User: What chemical problem does this site on Flowering-promoting factor 1-like protein 2, from malvids, pose for a 78-residue minibinder?

Target: MSTRRSKVLVYLPTNQVISSYSVLEQILKGLGWERYSGVPDLLQYHKHSSNDLISLPRDFSRFNSVYMYDIVVKNPNVFHVRDM

Starting binder: DSDEIRIKLIKLFSKLEDVFFEVSENNNDKELAKEIENLILKVLDIMEEVASDPFQQKHIKDLKQRVKIELGEEIENQ

The predicted pose of the binder on its target:
Amino acid sequence: MSTRRSKVLVYLPTNQVISSYSVLEQILKGLGWERYSGVPDLLQYHKHSSNDLISLPRDFSRFNSVYMYDIVVKNPNVFHVRDM
Amino acid sequence: DSDEIRIKLIKLFSKLEDVFFEVSENNNDKELAKEIENLILKVLDIMEEVASDPFQQKHIKDLKQRVKIELGEEIENQ
Repeated sequence: MSTRRSKVLVYLPTNQVISSYSVLEQILKGLGWERYSGVPDLLQYHKHSSNDLISLPRDFSRFNSVYMYDIVVKNPNVFHVRDM
Repeated sequence: DSDEIRIKLIKLFSKLEDVFFEVSENNNDKELAKEIENLILKVLDIMEEVASDPFQQKHIKDLKQRVKIELGEEIENQ
């Protein structure tokens, strides 16, 4: 079993594996995140009240544990990272 | 201009990430992987220095911390 980039982000309320940025964006918007037009090569979201920024590589294939854990930390008790 | 430099730095960071995982995965060369991680952190330092606003700076600081933890663990788990 390969462990390289084999982690997935899970949305805990539904136990749904995040399989695309379309799914992730819908969930983040529901949590109060909004698109931020900072840098064109990234997908960026901000949450005004928390002064937090989430930045994601535009290519979902580059969505690795670095970004997944950043999302977990900035959304307590909502997401979980697990091995595929 | 400044935006072009920031975009080029993001692309460099992405390329170095790709190289890091290729080295870790294919070569199992912890010493080289560590050197690539250090390069990534230096690029992130520059990205923080040239960031366009405080939100971007805060994000890059957060990203540097995630890189240190996650890529460090990747090296240790090889």

Expert: The site spreads across helices, strands and loops, mixing greasy patches with charges of both signs. A binder has to cover the former while accommodating the latter. At the start, its first helix reaches target Pro40, Leu42, Arg62 and Tyr67, while its third runs from target Leu53 to the helix bearing Val66 and Tyr69. All structures and binding effects here are computed, not measured.

User: Is the F21Q variant likely to gain or lose affinity?

Expert: Likely neither; predicted affinity holds. Binder Phe21, in the first helix, only grazes target Asn64, and glutamine finds no lasting partner. Binder Glu17 also loses its hydrogen bond to Asn64, apparently at little cost. The starting design remains the incumbent, the best so far.

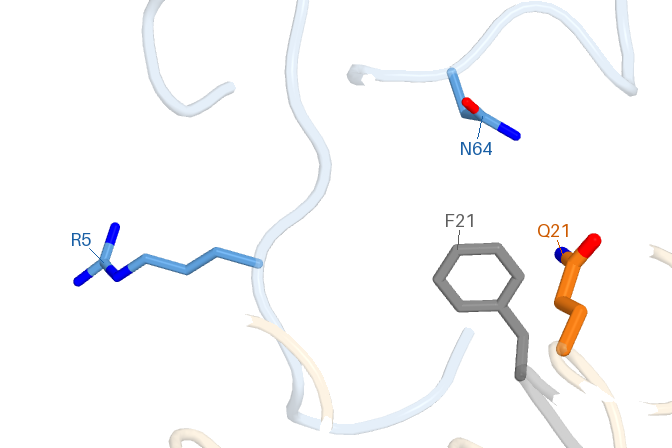
F21Q near target Arg5 and Asn64, with the old side chain gray, the new one orange and target residues blue. These views use one predicted model apiece and draw its polar contacts as dashes; the text follows the consensus of the predictions, so the two can differ.

User: Sort R66D into a bin: stronger binder, weaker binder or no change.

Expert: Weaker binder, as predicted. Binder Arg66, in the third helix, lies against target Val66, Tyr69 and Asp70. With aspartate, the complex has no reliable pose. A short acid would plausibly give up that packing and repel target Asp70, so arginine stays.

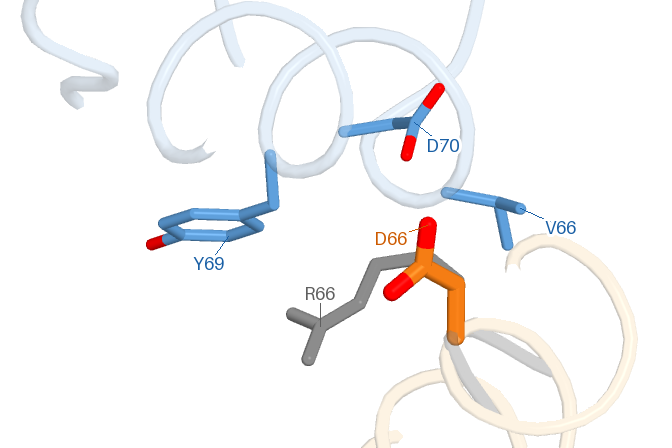
R66D laid onto the earlier pose, with target Val66, Tyr69 and Asp70.

User: Is R66K something I'd regret ordering?

Expert: Probably; predicted binding gets worse. Lysine keeps the charge, yet no dependable binding arrangement emerges. Taken with the aspartate result, this suggests that arginine's reach and flat guanidinium group matter against target Tyr69 and Asp70. The incumbent stands.

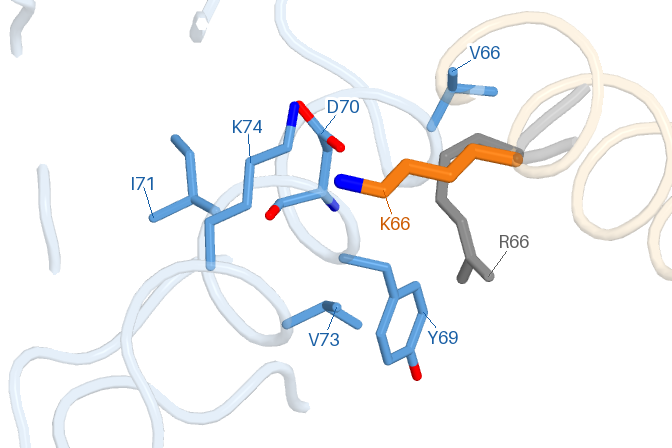
R66K laid onto the earlier pose, with target Val66, Tyr69, Asp70, Ile71, Val73 and Lys74.

User: What's your best estimate for E70L: does it strengthen, weaken or preserve binding?

Expert: Weakens, by this estimate. Binder Glu70, in the third helix, hydrogen-bonds to target Ser65 and packs against Ser65, Val66 and Tyr69. Leucine cannot make that bond and may fit the space poorly, but its pose is too uncertain to tell. It is dropped.

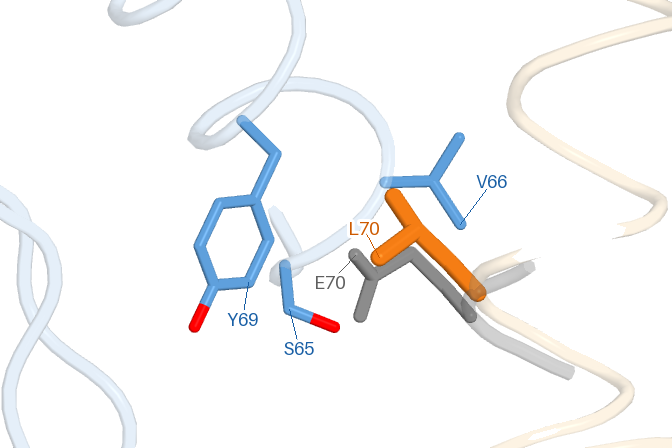
E70L beside target Ser65, Val66 and Tyr69.

User: Would you expect V67E to destabilise the complex?

Expert: Yes, the complex is likely destabilised. Binder Val67, in the third helix, just brushes target Val66, and the glutamate variant cannot be placed with confidence. A charge is presumably unwelcome beside that nonpolar side chain, so valine remains.

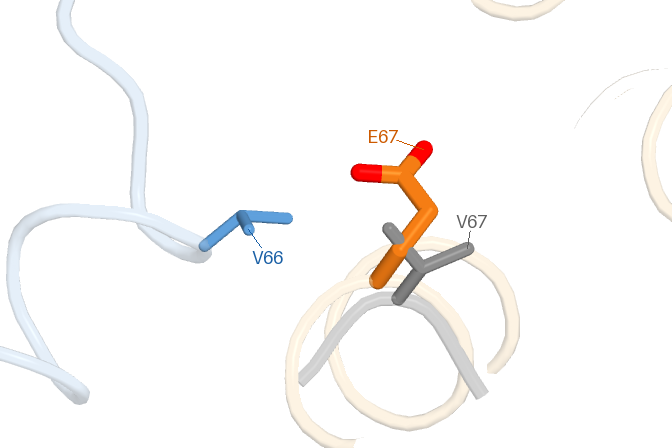
V67E laid onto the earlier pose, with target Val66.

User: Does V67I stand to gain or lose affinity?

Expert: Neither; affinity probably holds in the prediction. Isoleucine's extra carbon turns the glancing contact with target Val66 into proper packing, without a clear benefit. The position seems to accept either branched hydrophobe, and the incumbent keeps Val67.

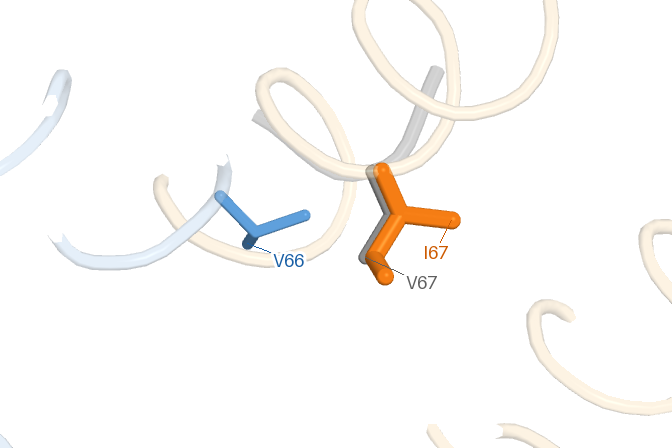
V67I beside target Val66.

User: Which bin does E70R fall into?

Expert: Weaker binder, by prediction. Glutamate's hydrogen bond to target Ser65 and its packing on Val66 and Tyr69 give way to an unresolved pose. Arginine may be too bulky here, and it adds positive charge a turn from binder Arg66. It is not kept.

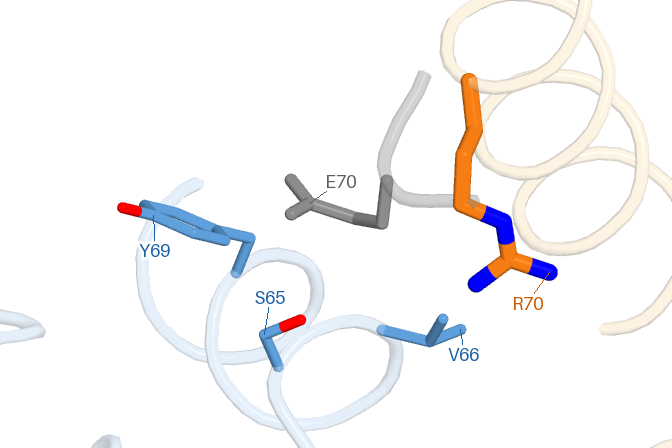
E70R laid onto the earlier pose, with target Ser65, Val66 and Tyr69.

User: Would I regret ordering S14L?

Expert: No, predicted binding improves greatly. Binder Ser14, in the first helix, scarcely reaches target Arg62, whereas leucine lightly touches Leu42, Pro57, Arg62 and Tyr67. Elsewhere, binder Val67 settles against target Val66, while binder Arg66 stops packing on target Asp70. Leucine may fill a largely hydrophobic hollow, though such light contacts do not fully explain so large a gain. S14L becomes the incumbent.

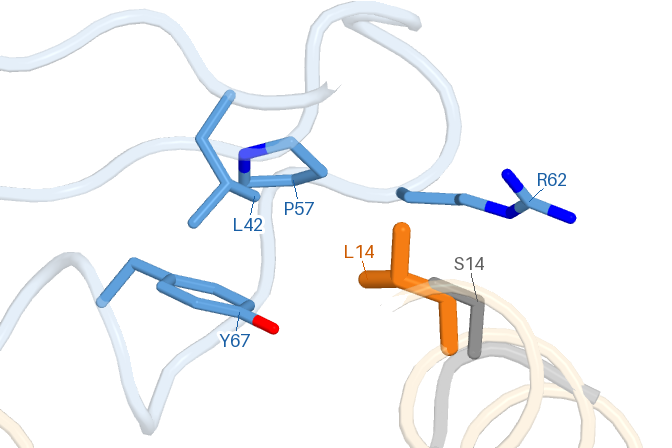
S14L among target Leu42, Pro57, Arg62 and Tyr67.

User: What do you estimate D62P does to binding?

Expert: Weakens it severely, by this estimate. Binder Asp62 forms a salt bridge with target Lys74, despite sitting near the like charge of target Asp52. With proline, no credible pose remains. It removes the bridging charge and probably distorts the third helix, since it lacks a backbone amide hydrogen; the two effects cannot be separated here. Asp62 stays.

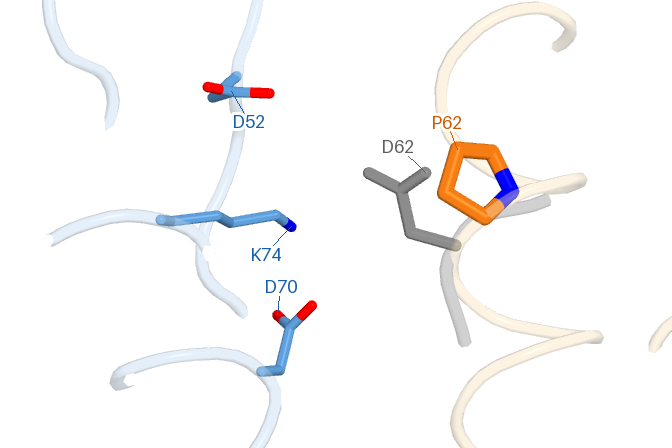
D62P laid onto the earlier pose, with target Asp52, Asp70 and Lys74.

User: Should I expect I46A to destabilise the complex?

Expert: No, its stability likely stays the same. Binder position 46 lies in the second helix, and neither isoleucine nor alanine has a persistent contact with the target. The incumbent is unchanged.

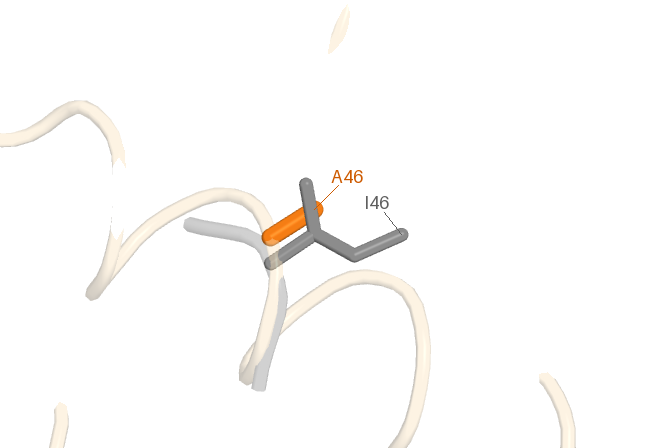
I46A, with no target residue close enough to be drawn.

User: Assess I7S for a gain or loss of affinity.

Expert: Likely to gain affinity. Binder Ile7, early in the first helix, rests on target Pro40; serine instead hydrogen-bonds to target Asp41. That aspartate also gains packing from binder Ile10 and a salt bridge from binder Lys11, while binder Arg66 regains its packing on target Asp70. A small hydroxyl side chain seems to let the helix engage this acidic loop more fully. I7S joins S14L in the incumbent.

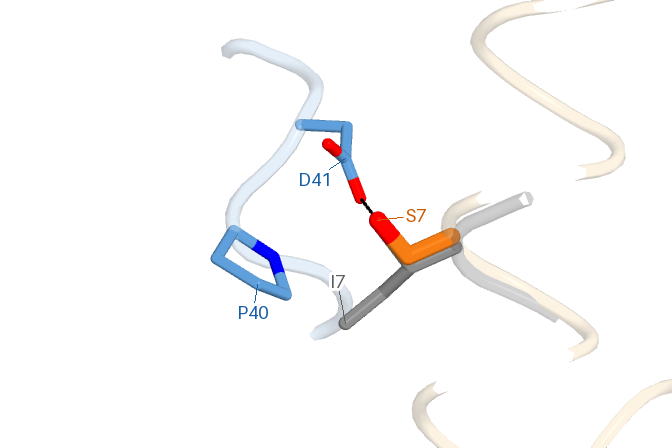
I7S beside target Pro40 and Asp41.

User: How would you sort E70V?

Expert: Stronger binder, as modelled. Valine gives up glutamate's hydrogen bond to target Ser65 but keeps the packing on Ser65, Val66 and Tyr69. Binder Arg66 gains a salt bridge with target Asp70 and packing on Val73, and binder Glu17 gains a hydrogen bond to target Asn64.

So the Ser65 bond is dispensable here. Compact valine may fit where leucine and arginine do not, although those were tried before S14L and I7S, so the comparison is imperfect. E70V is carried forward.

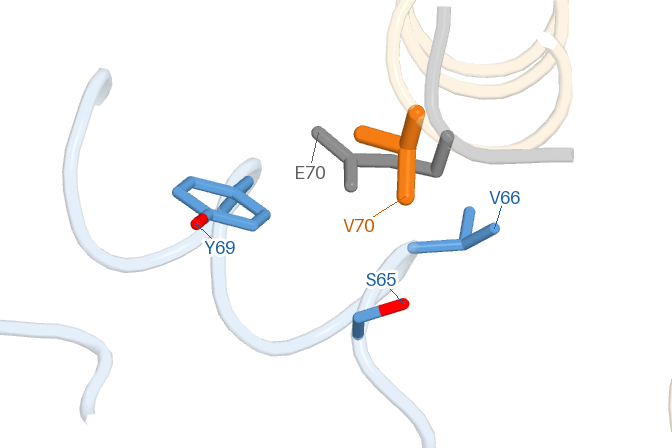
E70V beside target Ser65, Val66 and Tyr69.

User: Is I10T an order I'd regret?

Expert: Not really; predicted binding is about unchanged. Threonine packs on target Val39, Asp41 and Leu42 just as binder Ile10 does, perhaps because both branch at the beta carbon. Binder Lys11, Leu14 and His59 pick up packing on target Asp41, Leu42 and Ile54, respectively, with no clear net benefit. The incumbent retains Ile10.

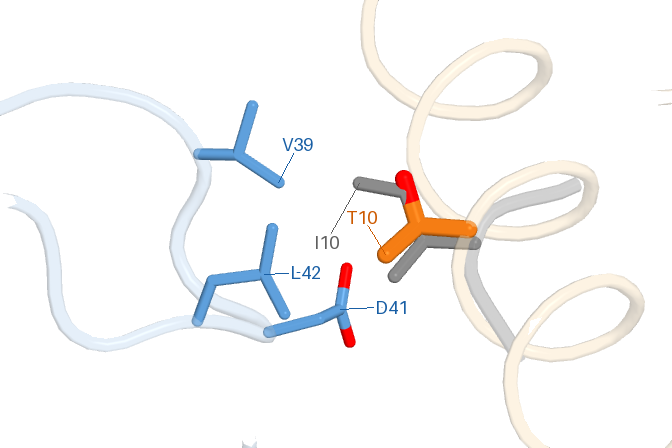
I10T against target Val39, Asp41 and Leu42.

User: By your best estimate, does Q56H strengthen, weaken or preserve binding?

Expert: Preserves it, by this estimate. Binder Gln56, in the third helix, hydrogen-bonds to target Gln44, and histidine bonds to target Tyr36 instead. Binder Lys58 loses its salt bridge with target Asp52, and binder His59 and Asp62 lose packing on target Ser55 and Lys74. The new bond may offset those losses. Gln56 stays.

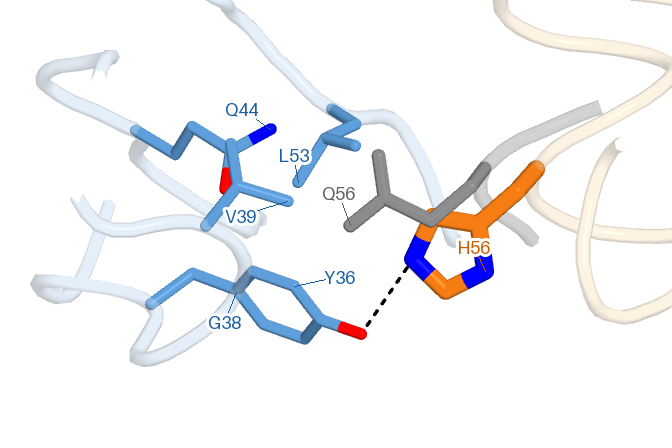
Q56H near target Tyr36, Gly38, Val39, Gln44 and Leu53.

User: Is K11D likely to destabilise the complex?

Expert: No, predicted stability stays about the same. In the incumbent, binder Lys11 is only in marginal contact with target Asp41, and aspartate has no regular partner. The hydrogen bond from binder Gln56 to target Gln44 and the packing of binder Asp62 on target Lys74 also disappear. Tolerance of charge reversal suggests that lysine's intermittent salt bridge contributes little, but the mutation brings no advantage and is left out.

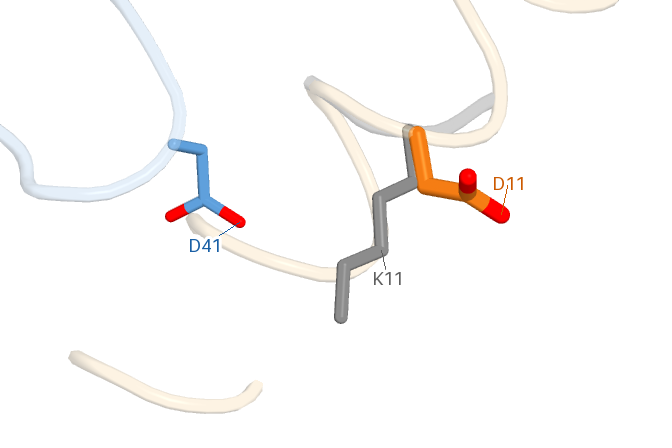
K11D near target Asp41.

User: Is F55L likely to gain or lose affinity?

Expert: Likely to gain affinity. Binder Phe55, at the start of the third helix, packs on target Tyr36, Asn51 and Leu53; leucine keeps all three and adds His46. Binder Lys58 now hydrogen-bonds to the backbone of target Ser50 and Asn51, and binder His59 packs on target Ile54. The smaller side chain may let the helix sit more snugly against the strands. F55L enters the incumbent.

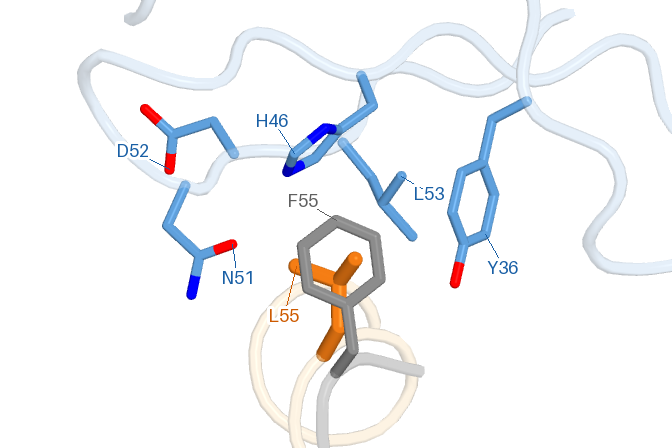
F55L among target Tyr36, His46, Asn51, Asp52 and Leu53.

User: Which design comes out best overall?

Expert: The one carrying I7S+S14L+F55L+E70V, which is predicted to bind far better than the start, with a confidently modelled interface.

Final binder: DSDEIRSKLIKLFLKLEDVFFEVSENNNDKELAKEIENLILKVLDIMEEVASDPLQQKHIKDLKQRVKIVLGEEIENQ

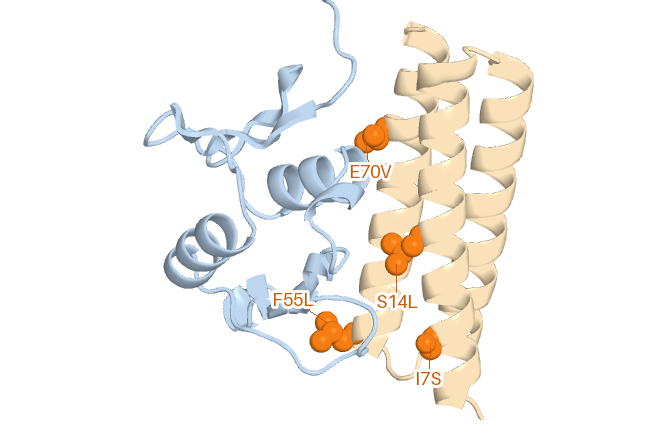
The whole final complex, with the target pale blue, the binder pale orange and side chains that differ from the start as orange spheres.

User: What does this target want from a binder?

Expert: On the binder's first helix, the predictions favor a small hydrogen-bonding residue at 7 for target Asp41, isoleucine or threonine at 10, and above all leucine at 14, facing target Leu42, Pro57 and Tyr67. Binder Glu17 and Asp18 supply polar contacts to target Asn64, Tyr67 and Arg62, though neither is tested by mutation.

On the third helix, they favor leucine at 55 against the target's strands, arginine at 66 over target Tyr69 and Asp70, and compact hydrophobes at 67 and 70 around target Val66. Binder Lys58 and His59, also untested, hydrogen-bond to the target backbone, and binder Asp62 pairs with target Lys74.

Binder positions 11, 21, 46 and 56 tolerate the substitutions tried. The predictions argue against proline at 62, aspartate or lysine at 66, glutamate at 67 and, at least in the starting design, leucine or arginine at 70.